The target was GTP cyclohydrolase 1 feedback regulatory protein.

Target sequence: MPYILVKGNLAPFVDNPFWKVSVSGLKSEDITQLERFSCEISNQVTVQYYKHPCVILTALEVLGYQVVASTTAGQNEFLWTMRKEFPEPEPDDGKLV

Starting binder sequence: MSEEEMERYVESMREALEEFYRATGSRAALERLAEMFRESIRMVAENEEELEYFLRELREIVRRIIEGS

In silico complex, binder last:
């Protein structure tokens, strides 16, 4: 799948962790690369980070993703759809899956 | 946003920008994170006063990181 979904809050929660970001659709290699940016990996098919969404979004841009859509999904819940523009040498089949 | 929440947001920006710059070693990445924060501030600020407060704090944080490196 050429798109990933990022969900997170932009106003801090009352208690720690103040920030929760979930990312769906990441490959293992990208998850590993995000550890370089001091991000924490949580679990399962969706990776949970306890960092401000802007940190995670920017780290994903460094890895080659770009935000192609953003929206609010409720009070203090925001969604970003991102697409990787330069995956390892043009494996263009991701768009069709 | 309450004053306490706003202070928490600013502290989070400072910590994130400092940590991100340290981890990447990249001024371009730092500036991209700052731009991302500007966009999120526009989404979360409830009025002009909050918007100006957050943008001012963000500019100061970025300036200090760049000048301190």
């Amino acid at each position: 799948m050429p798109y990933i979904l990022v969900k997170g809050n932009l106003a801090p929660f009352v208690d720690n962790p103040f920030w929760k970001v979930s990312v769906s659709g990441l490959k293992s290699e990208d998850i590993t690369q995000l550890e370089r940016f001091s991000c924490e990996i949580s679990n399962q098919v969706t990776v949970q980070y306890y960092k401000h969404p802007c940190v995670i979004l920017t780290a994903l841009e460094v890895l080659g993703y770009q935000v192609v859509a953003s929206t609010t999904a409720g009070q203090n819940e925001f969604l970003w759809t991102m697409r990787k523009e330069f995956p390892e040498p043009e494996p263009d089949d991701g768009k069709l899956v | 946003m309450s004053e306490e929440e706003m202070e928490r947001y600013v502290e989070s920006m400072r910590e994130a920008l400092e940590e991100f710059y340290r981890a990447t070693g990249s001024r371009a990445a730092l500036e991209r994170l700052a731009e991302m924060f500007r966009e999120s501030i526009r989404m979360v600020a409830e009025n002009e006063e909050e918007l100006e407060y957050f943008l001012r704090e963000l500019r100061e944080i970025v300036r200090r990181i760049i000048e301190g490196s």

All structures and binding effects described here, however plausible, were computed rather than measured.

## Mutant 1: F37M, R59D

The starting minibinder served as the first reference, the design to beat. Its Phe37, in helix 2, rested against target His52 and Cys54, while its Arg59, in helix 3, had no steady target contact. When F37M and R59D were tried, predicted binding dropped, and the reference stood.

Met37 kept the same partners and binder Phe20 gained target Val55, but binder Tyr9 and Ser12 lost their hydrogen bonds to target His52 and Trp19, respectively. The interface may have shifted subtly, through either mutation.

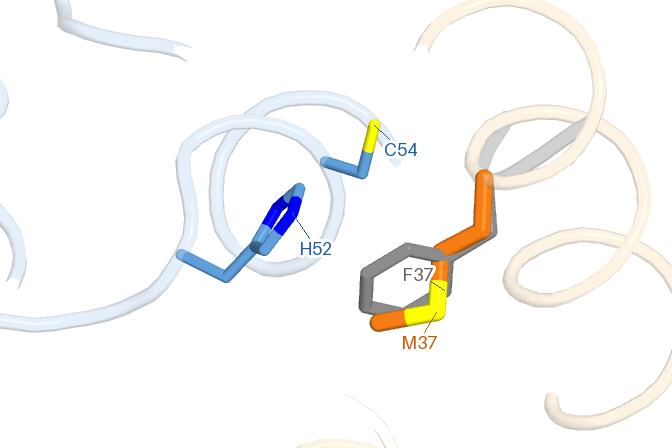
F37M beside target His52 and Cys54, with the old side chain gray, the new one orange and target residues blue. In every panel, a dashed line is a polar contact in that particular model; the description keeps to bonds found in a majority of the models.

## Mutant 2: Y9S, R32N, S40H

Binder Tyr9 lay against target Trp19 and His52, hydrogen bonding to the latter. Binder Arg32 formed a salt bridge with target Glu61, and binder Ser40 touched target Leu10. Following Y9S, R32N and S40H, the binder was expected to bind far less tightly.

It could not be placed reliably on the target. Losing an aromatic ring, losing a charge and crowding a small site were all possible causes.

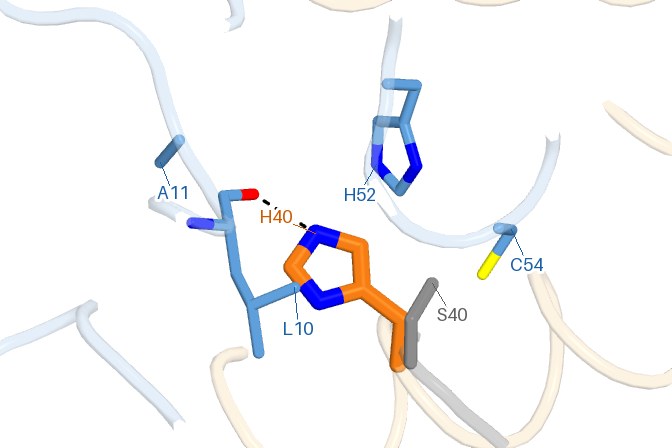
S40H with target Leu10, Ala11, His52 and Cys54.

## Mutant 3: Y9N, A23L, F37M

Y9N replaced the binder tyrosine at target Trp19 and His52, A23L enlarged an alanine that grazed target Arg36, and F37M replaced the ring at target His52 and Cys54. This mutant bound less tightly than the reference in the prediction.

Its position on the target was uncertain. As in mutant 2, a small polar residue had replaced binder Tyr9, suggesting that the ring mattered, though neither mutant tested this alone.

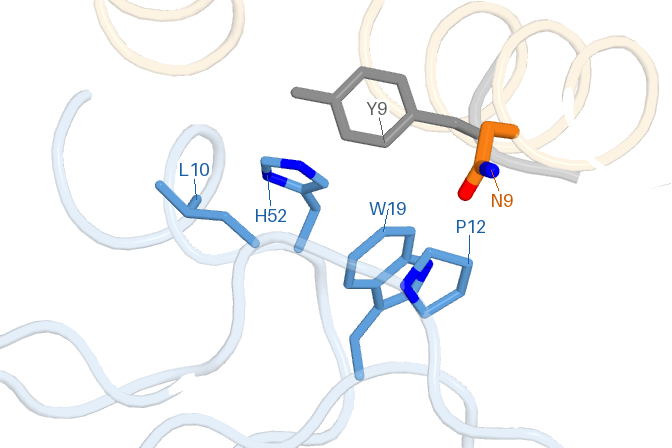
Y9N laid onto the reference pose, near target Leu10, Pro12, Trp19 and His52.

## Mutant 4: E19N, A29F, L33Y

Binder Glu19 paired with target Lys51, binder Ala29 just reached target Thr58, and binder Leu33 sat against target Cys54, Val55 and Thr58. With E19N, A29F and L33Y, the binder looked likely to bind far less avidly.

No dependable pose emerged. Two new aromatic rings may have been too bulky against the target helix, and the charge that paired with Lys51 was gone too.

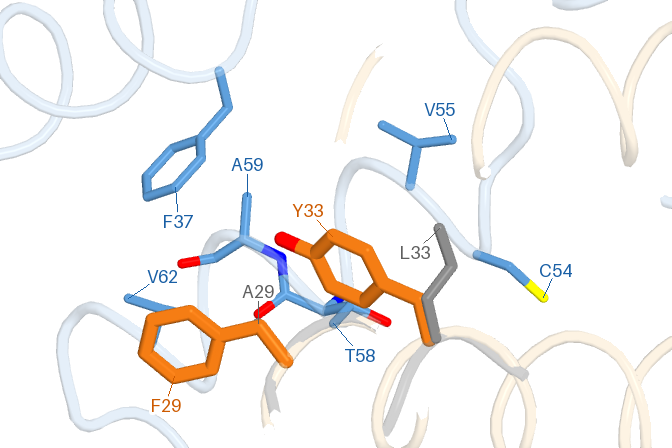
L33Y and A29F laid onto the reference pose, near target Cys54, Val55, Thr58 and Ala59.

## Mutant 5: R8P

Binder Arg8, in helix 1, leaned on target Pro12 and Phe18 and hydrogen bonded to the backbone of target Val14. Adding R8P was predicted to make little difference, so the reference stayed.

Pro8 kept the nonpolar contacts but not the hydrogen bond, and binder Tyr9 lost its bond to target His52. Both bonds appeared dispensable here. Proline usually strains a helix, but may have been tolerated this near the start of one.

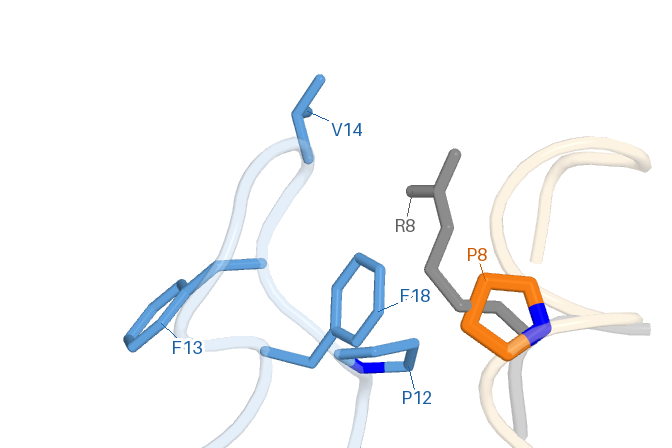
R8P with target Pro12, Phe13, Val14 and Phe18.

## Mutant 6: R32F, S40P

R32F removed the binder's charged partner for target Glu61, and S40P replaced the serine beside target Leu10. Against the reference, the computed outcome was strongly negative for binding.

The binding mode was unresolved. Phenylalanine could not form the salt bridge, and proline, lacking a backbone NH, may have disrupted the middle of helix 2. Their effects could not be separated.

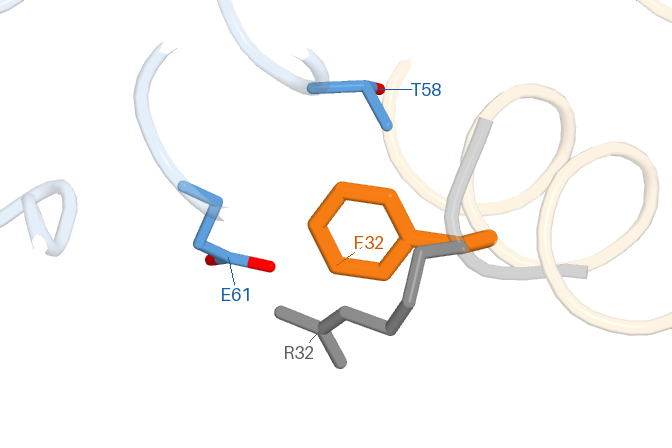
R32F with target Thr58 and Glu61.

## Mutant 7: E19T

Binder Glu19, in helix 1, formed the salt bridge to target Lys51. When E19T was tried alone, modelled binding fell.

The mutant had no trustworthy pose. Threonine is short, uncharged and less suited to helices, and this single change suggested that the glutamate helped anchor the binder.

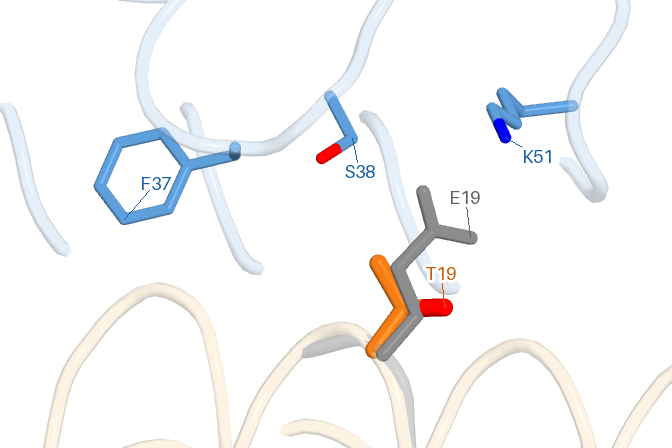
E19T laid onto the reference pose, near target Phe37, Ser38 and Lys51.

## Mutant 8: A16N, L33Y

Binder Ala16 lightly touched target Val55, which binder Leu33 also contacted along with target Cys54 and Thr58. Following A16N and L33Y, the binder was predicted to hold the target far less tightly.

Its placement was unreliable. Both mutants containing L33Y had fared very poorly, consistent with a site too snug for tyrosine, although Asn16 could have contributed.

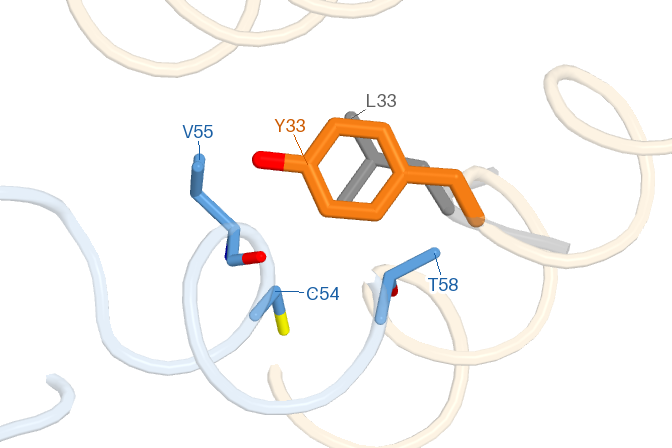
L33Y laid onto the reference pose, near target Cys54, Val55 and Thr58.

## Mutant 9: M43I

Binder Met43, late in helix 2, nestled against target Leu10 and Phe78. The M43I mutant bound more tightly in the prediction and became the reference.

Ile43 touched the same residues, so the contacts alone did not explain the gain. A branched, less flexible side chain may have fitted this hydrophobic patch with less loss of freedom.

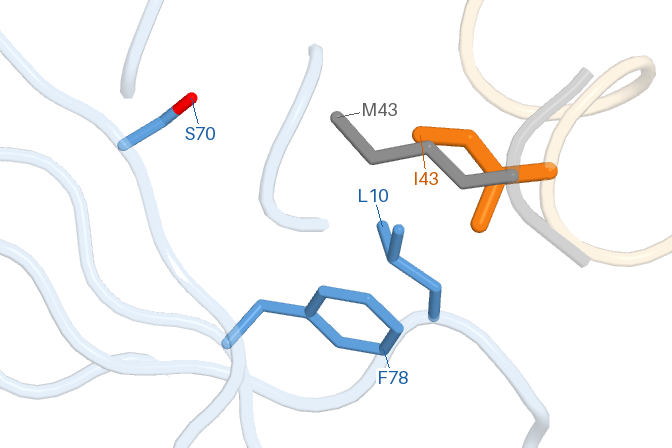
M43I with target Leu10, Ser70 and Phe78.

## Mutant 10: R22E, A23I, R59D

Neither binder Arg22 nor Arg59 contacted the target steadily, and binder Ala23 only brushed target Arg36. With R22E, A23I and R59D, the binder was expected to bind less avidly, and the reference was kept.

Ile23 packed against target Arg36 and Phe37, while both new acids stayed clear of the target. These contacts did not account for the decline. R59D, shared with mutant 1, may have affected the binder's own fold or charge, but was never tested alone.

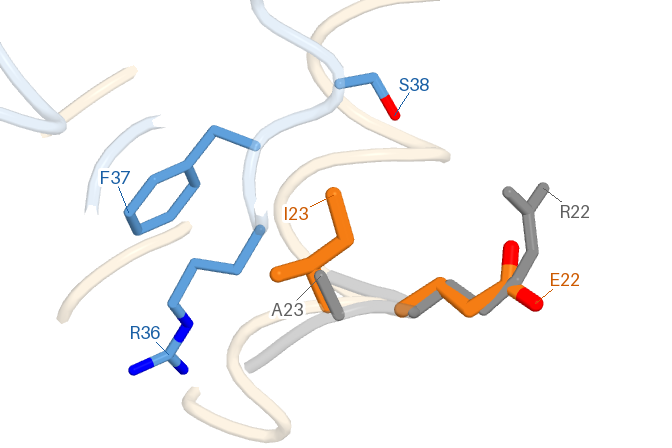
A23I and R22E with target Arg36, Phe37 and Ser38.

## Mutant 11: E19N, M36F

Binder Glu19 paired with target Lys51, and binder Met36 lay on target Cys54 and Leu57. Adding E19N and M36F made predicted binding weaker.

Phe36 extended its contacts to target Thr58 and Glu61, but Asn19 found no steady partner. Given the E19T result, the missing salt bridge was a likely cause; whether the larger ring helped or hurt remained open.

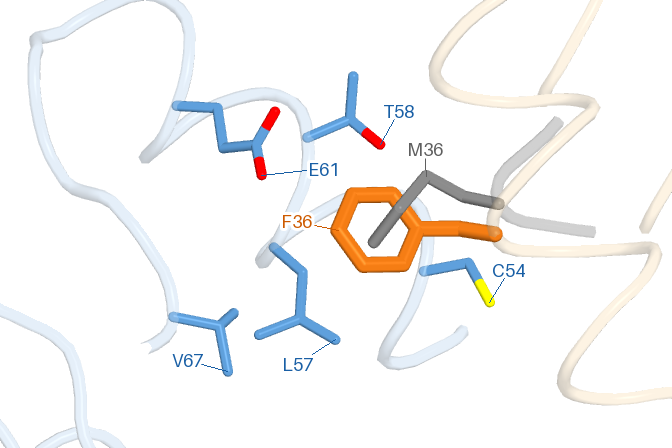
M36F with target Cys54, Leu57, Thr58 and Glu61.

## Mutant 12: R8I, A23L

Binder Arg8 contacted target Pro12, Phe18 and the Val14 backbone, while binder Ala23 scarcely reached target Arg36. The computed outcome of R8I with A23L was positive for binding, and this mutant became the reference.

Ile8 retained Pro12 and Phe18 without the hydrogen bond, and Leu23 settled against target Arg36 and Phe37. Better nonpolar coverage at either end of helix 1 could have explained the gain. A23L's presence in mutant 3 suggested that other changes had hurt that design.

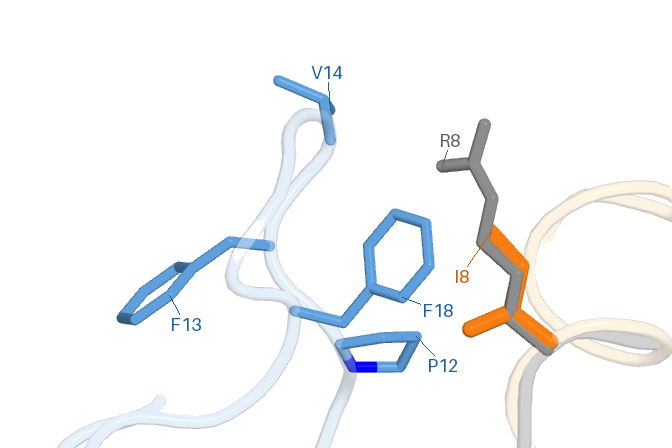
R8I with target Pro12, Phe13, Val14 and Phe18.

## Mutant 13: E19Y

Binder Glu19 still formed its salt bridge with target Lys51. When E19Y was tried, binding dropped in the model.

Tyr19 lay against target Phe37 instead. Aromatic packing apparently did not repay the lost charge pair, in keeping with the threonine and asparagine mutants.

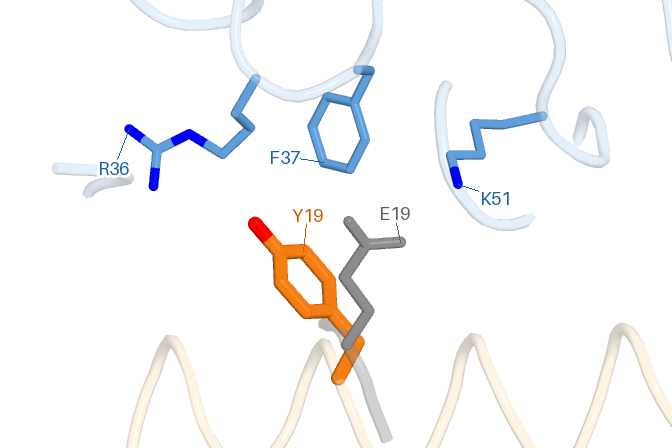
E19Y with target Arg36, Phe37 and Lys51.

## Mutant 14: S12A, A16K, E19R

Binder Ser12 touched and hydrogen bonded to target Trp19, binder Ala16 skimmed target Val55, and binder Glu19 paired with target Lys51. Following S12A, A16K and E19R, the binder was expected to bind far less tightly.

No convincing complex was found. Two positive side chains near Lys51 probably replaced attraction with repulsion, though the effect of Ala12 could not be separated.

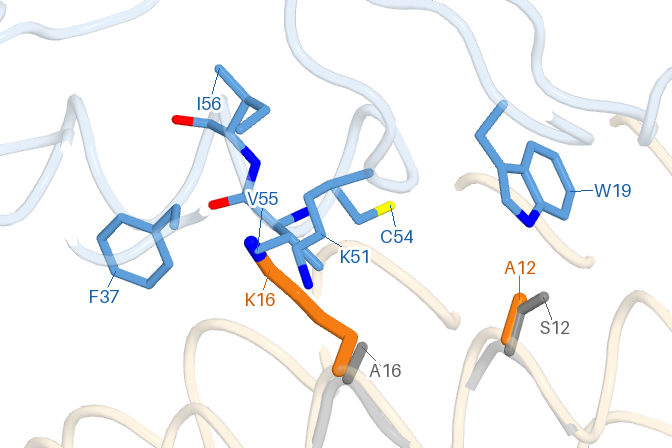
A16K and S12A laid onto the reference pose, near target Trp19, Lys51 and Val55.

## Mutant 15: I8R, T24I

I8R restored arginine where binder Ile8 met target Pro12 and Phe18, and T24I replaced a threonine with no steady target contact. This mutant was predicted to bind less tightly than the reference.

Arg8 regained the bond to the target Val14 backbone and kept Phe18, but both it and binder Glu5 lost target Pro12. Ile24 only grazed target Arg36 and Phe37. Poorer packing on Pro12 may have outweighed the restored bond.

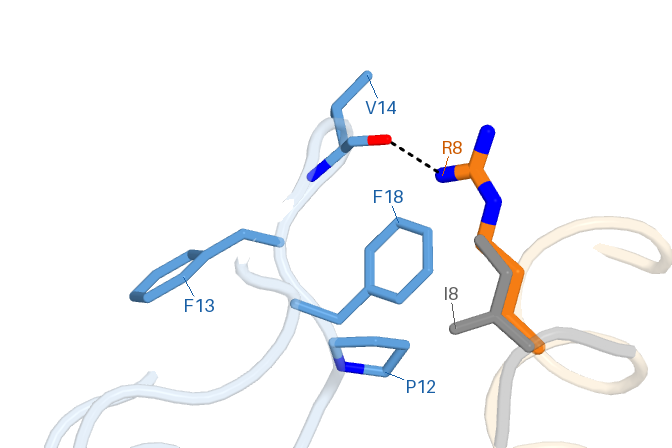
I8R with target Pro12, Phe13, Val14 and Phe18.

## Mutant 16: S12L, A16D, R22E

Binder Ser12 lay against and hydrogen bonded to target Trp19, binder Ala16 brushed target Val55, and binder Arg22 had no steady target partner. With S12L, A16D and R22E, the binder was expected to bind more avidly, and all three were carried forward.

Leu12 traded the hydrogen bond for packing on both target Phe18 and Trp19. Asp16 packed against Val55 and formed a salt bridge with target Lys51, while Glu22 remained unengaged. Target Pro12 gained binder Tyr9 but lost binder Glu5 and Ile8. A hydrophobe by the rings and an acid by the lysine were both plausible contributors.

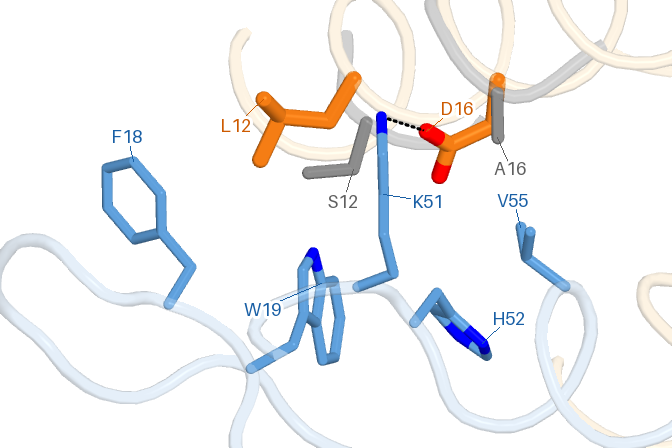
S12L and A16D with target Phe18, Trp19, Lys51, His52 and Val55.

## Mutant 17: L23I, T24I, F37M

Binder Leu23 contacted target Arg36, Phe37 and Leu96, and binder Thr24 just reached Leu96. The binder's own Phe37 rested on target His52 and Cys54. Adding L23I, T24I and F37M made predicted binding tighter, giving a new reference.

Ile23 kept Arg36, both isoleucines packed against target Phe37, and Met37 retained His52 and Cys54. Binder Asp16 exchanged its salt bridge for a hydrogen bond to the target His52 backbone, and binder Ser40 regained target Leu10. Better coverage of target Phe37 may have helped. T24I and F37M had both appeared in poorer mutants, so their value may have depended on the accompanying changes.

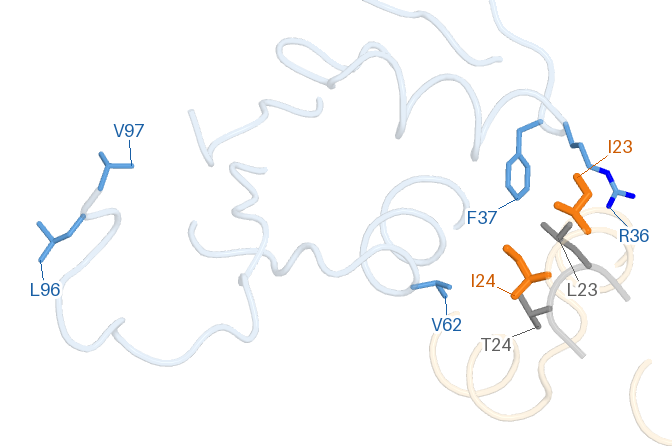
L23I and T24I with target Arg36, Phe37, Val62, Leu96 and Val97.

## What the predictions favored

Mutant 17 was the best design overall, with a confidently modelled interface and far better predicted binding than the start. It carried R8I, S12L, A16D, R22E, A23I, T24I, F37M and M43I.

Final binder sequence: MSEEEMEIYVELMREDLEEFYEIIGSRAALERLAEMMRESIRIVAENEEELEYFLRELREIVRRIIEGS

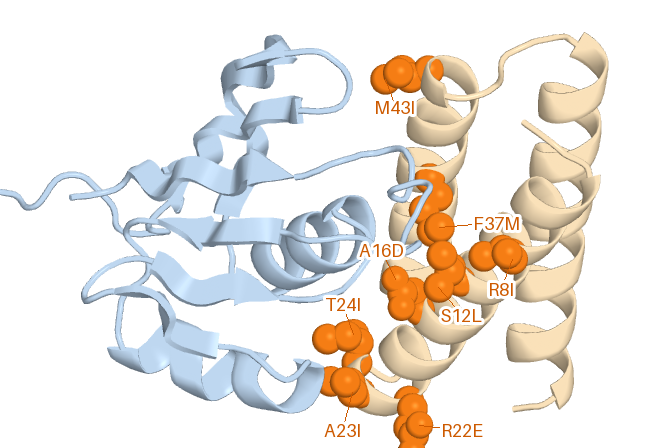
The final complex, with the target pale blue, the binder pale orange and side chains that differ from the start as orange spheres.

The predictions favored a largely hydrophobic face across binder helices 1 and 2. On helix 1, Tyr9 and Leu12 covered the target's Pro12, Phe18 and Trp19 patch, while Phe20, Ile23 and Ile24 gathered around target Phe37. On helix 2, Leu33, Met36 and Met37 surrounded target Cys54, and a small Ser40, with Ile43 and Val44, met target Leu10. Isoleucine at 43 was the only gain isolated to one mutation.

Polar partners framed this face: binder Glu19 for target Lys51, Asp16 for the target His52 backbone, and Arg32 for target Glu61. Glu19 had the firmest support, since every replacement came with weaker predicted binding.

The predictions argued against removing that acid or placing positive charges near target Lys51. With less certainty, because the mutations came in groups, they also disfavored small polar residues at binder position 9, tyrosine at 33, loss of Arg32, histidine or proline at 40, and aspartate at 59.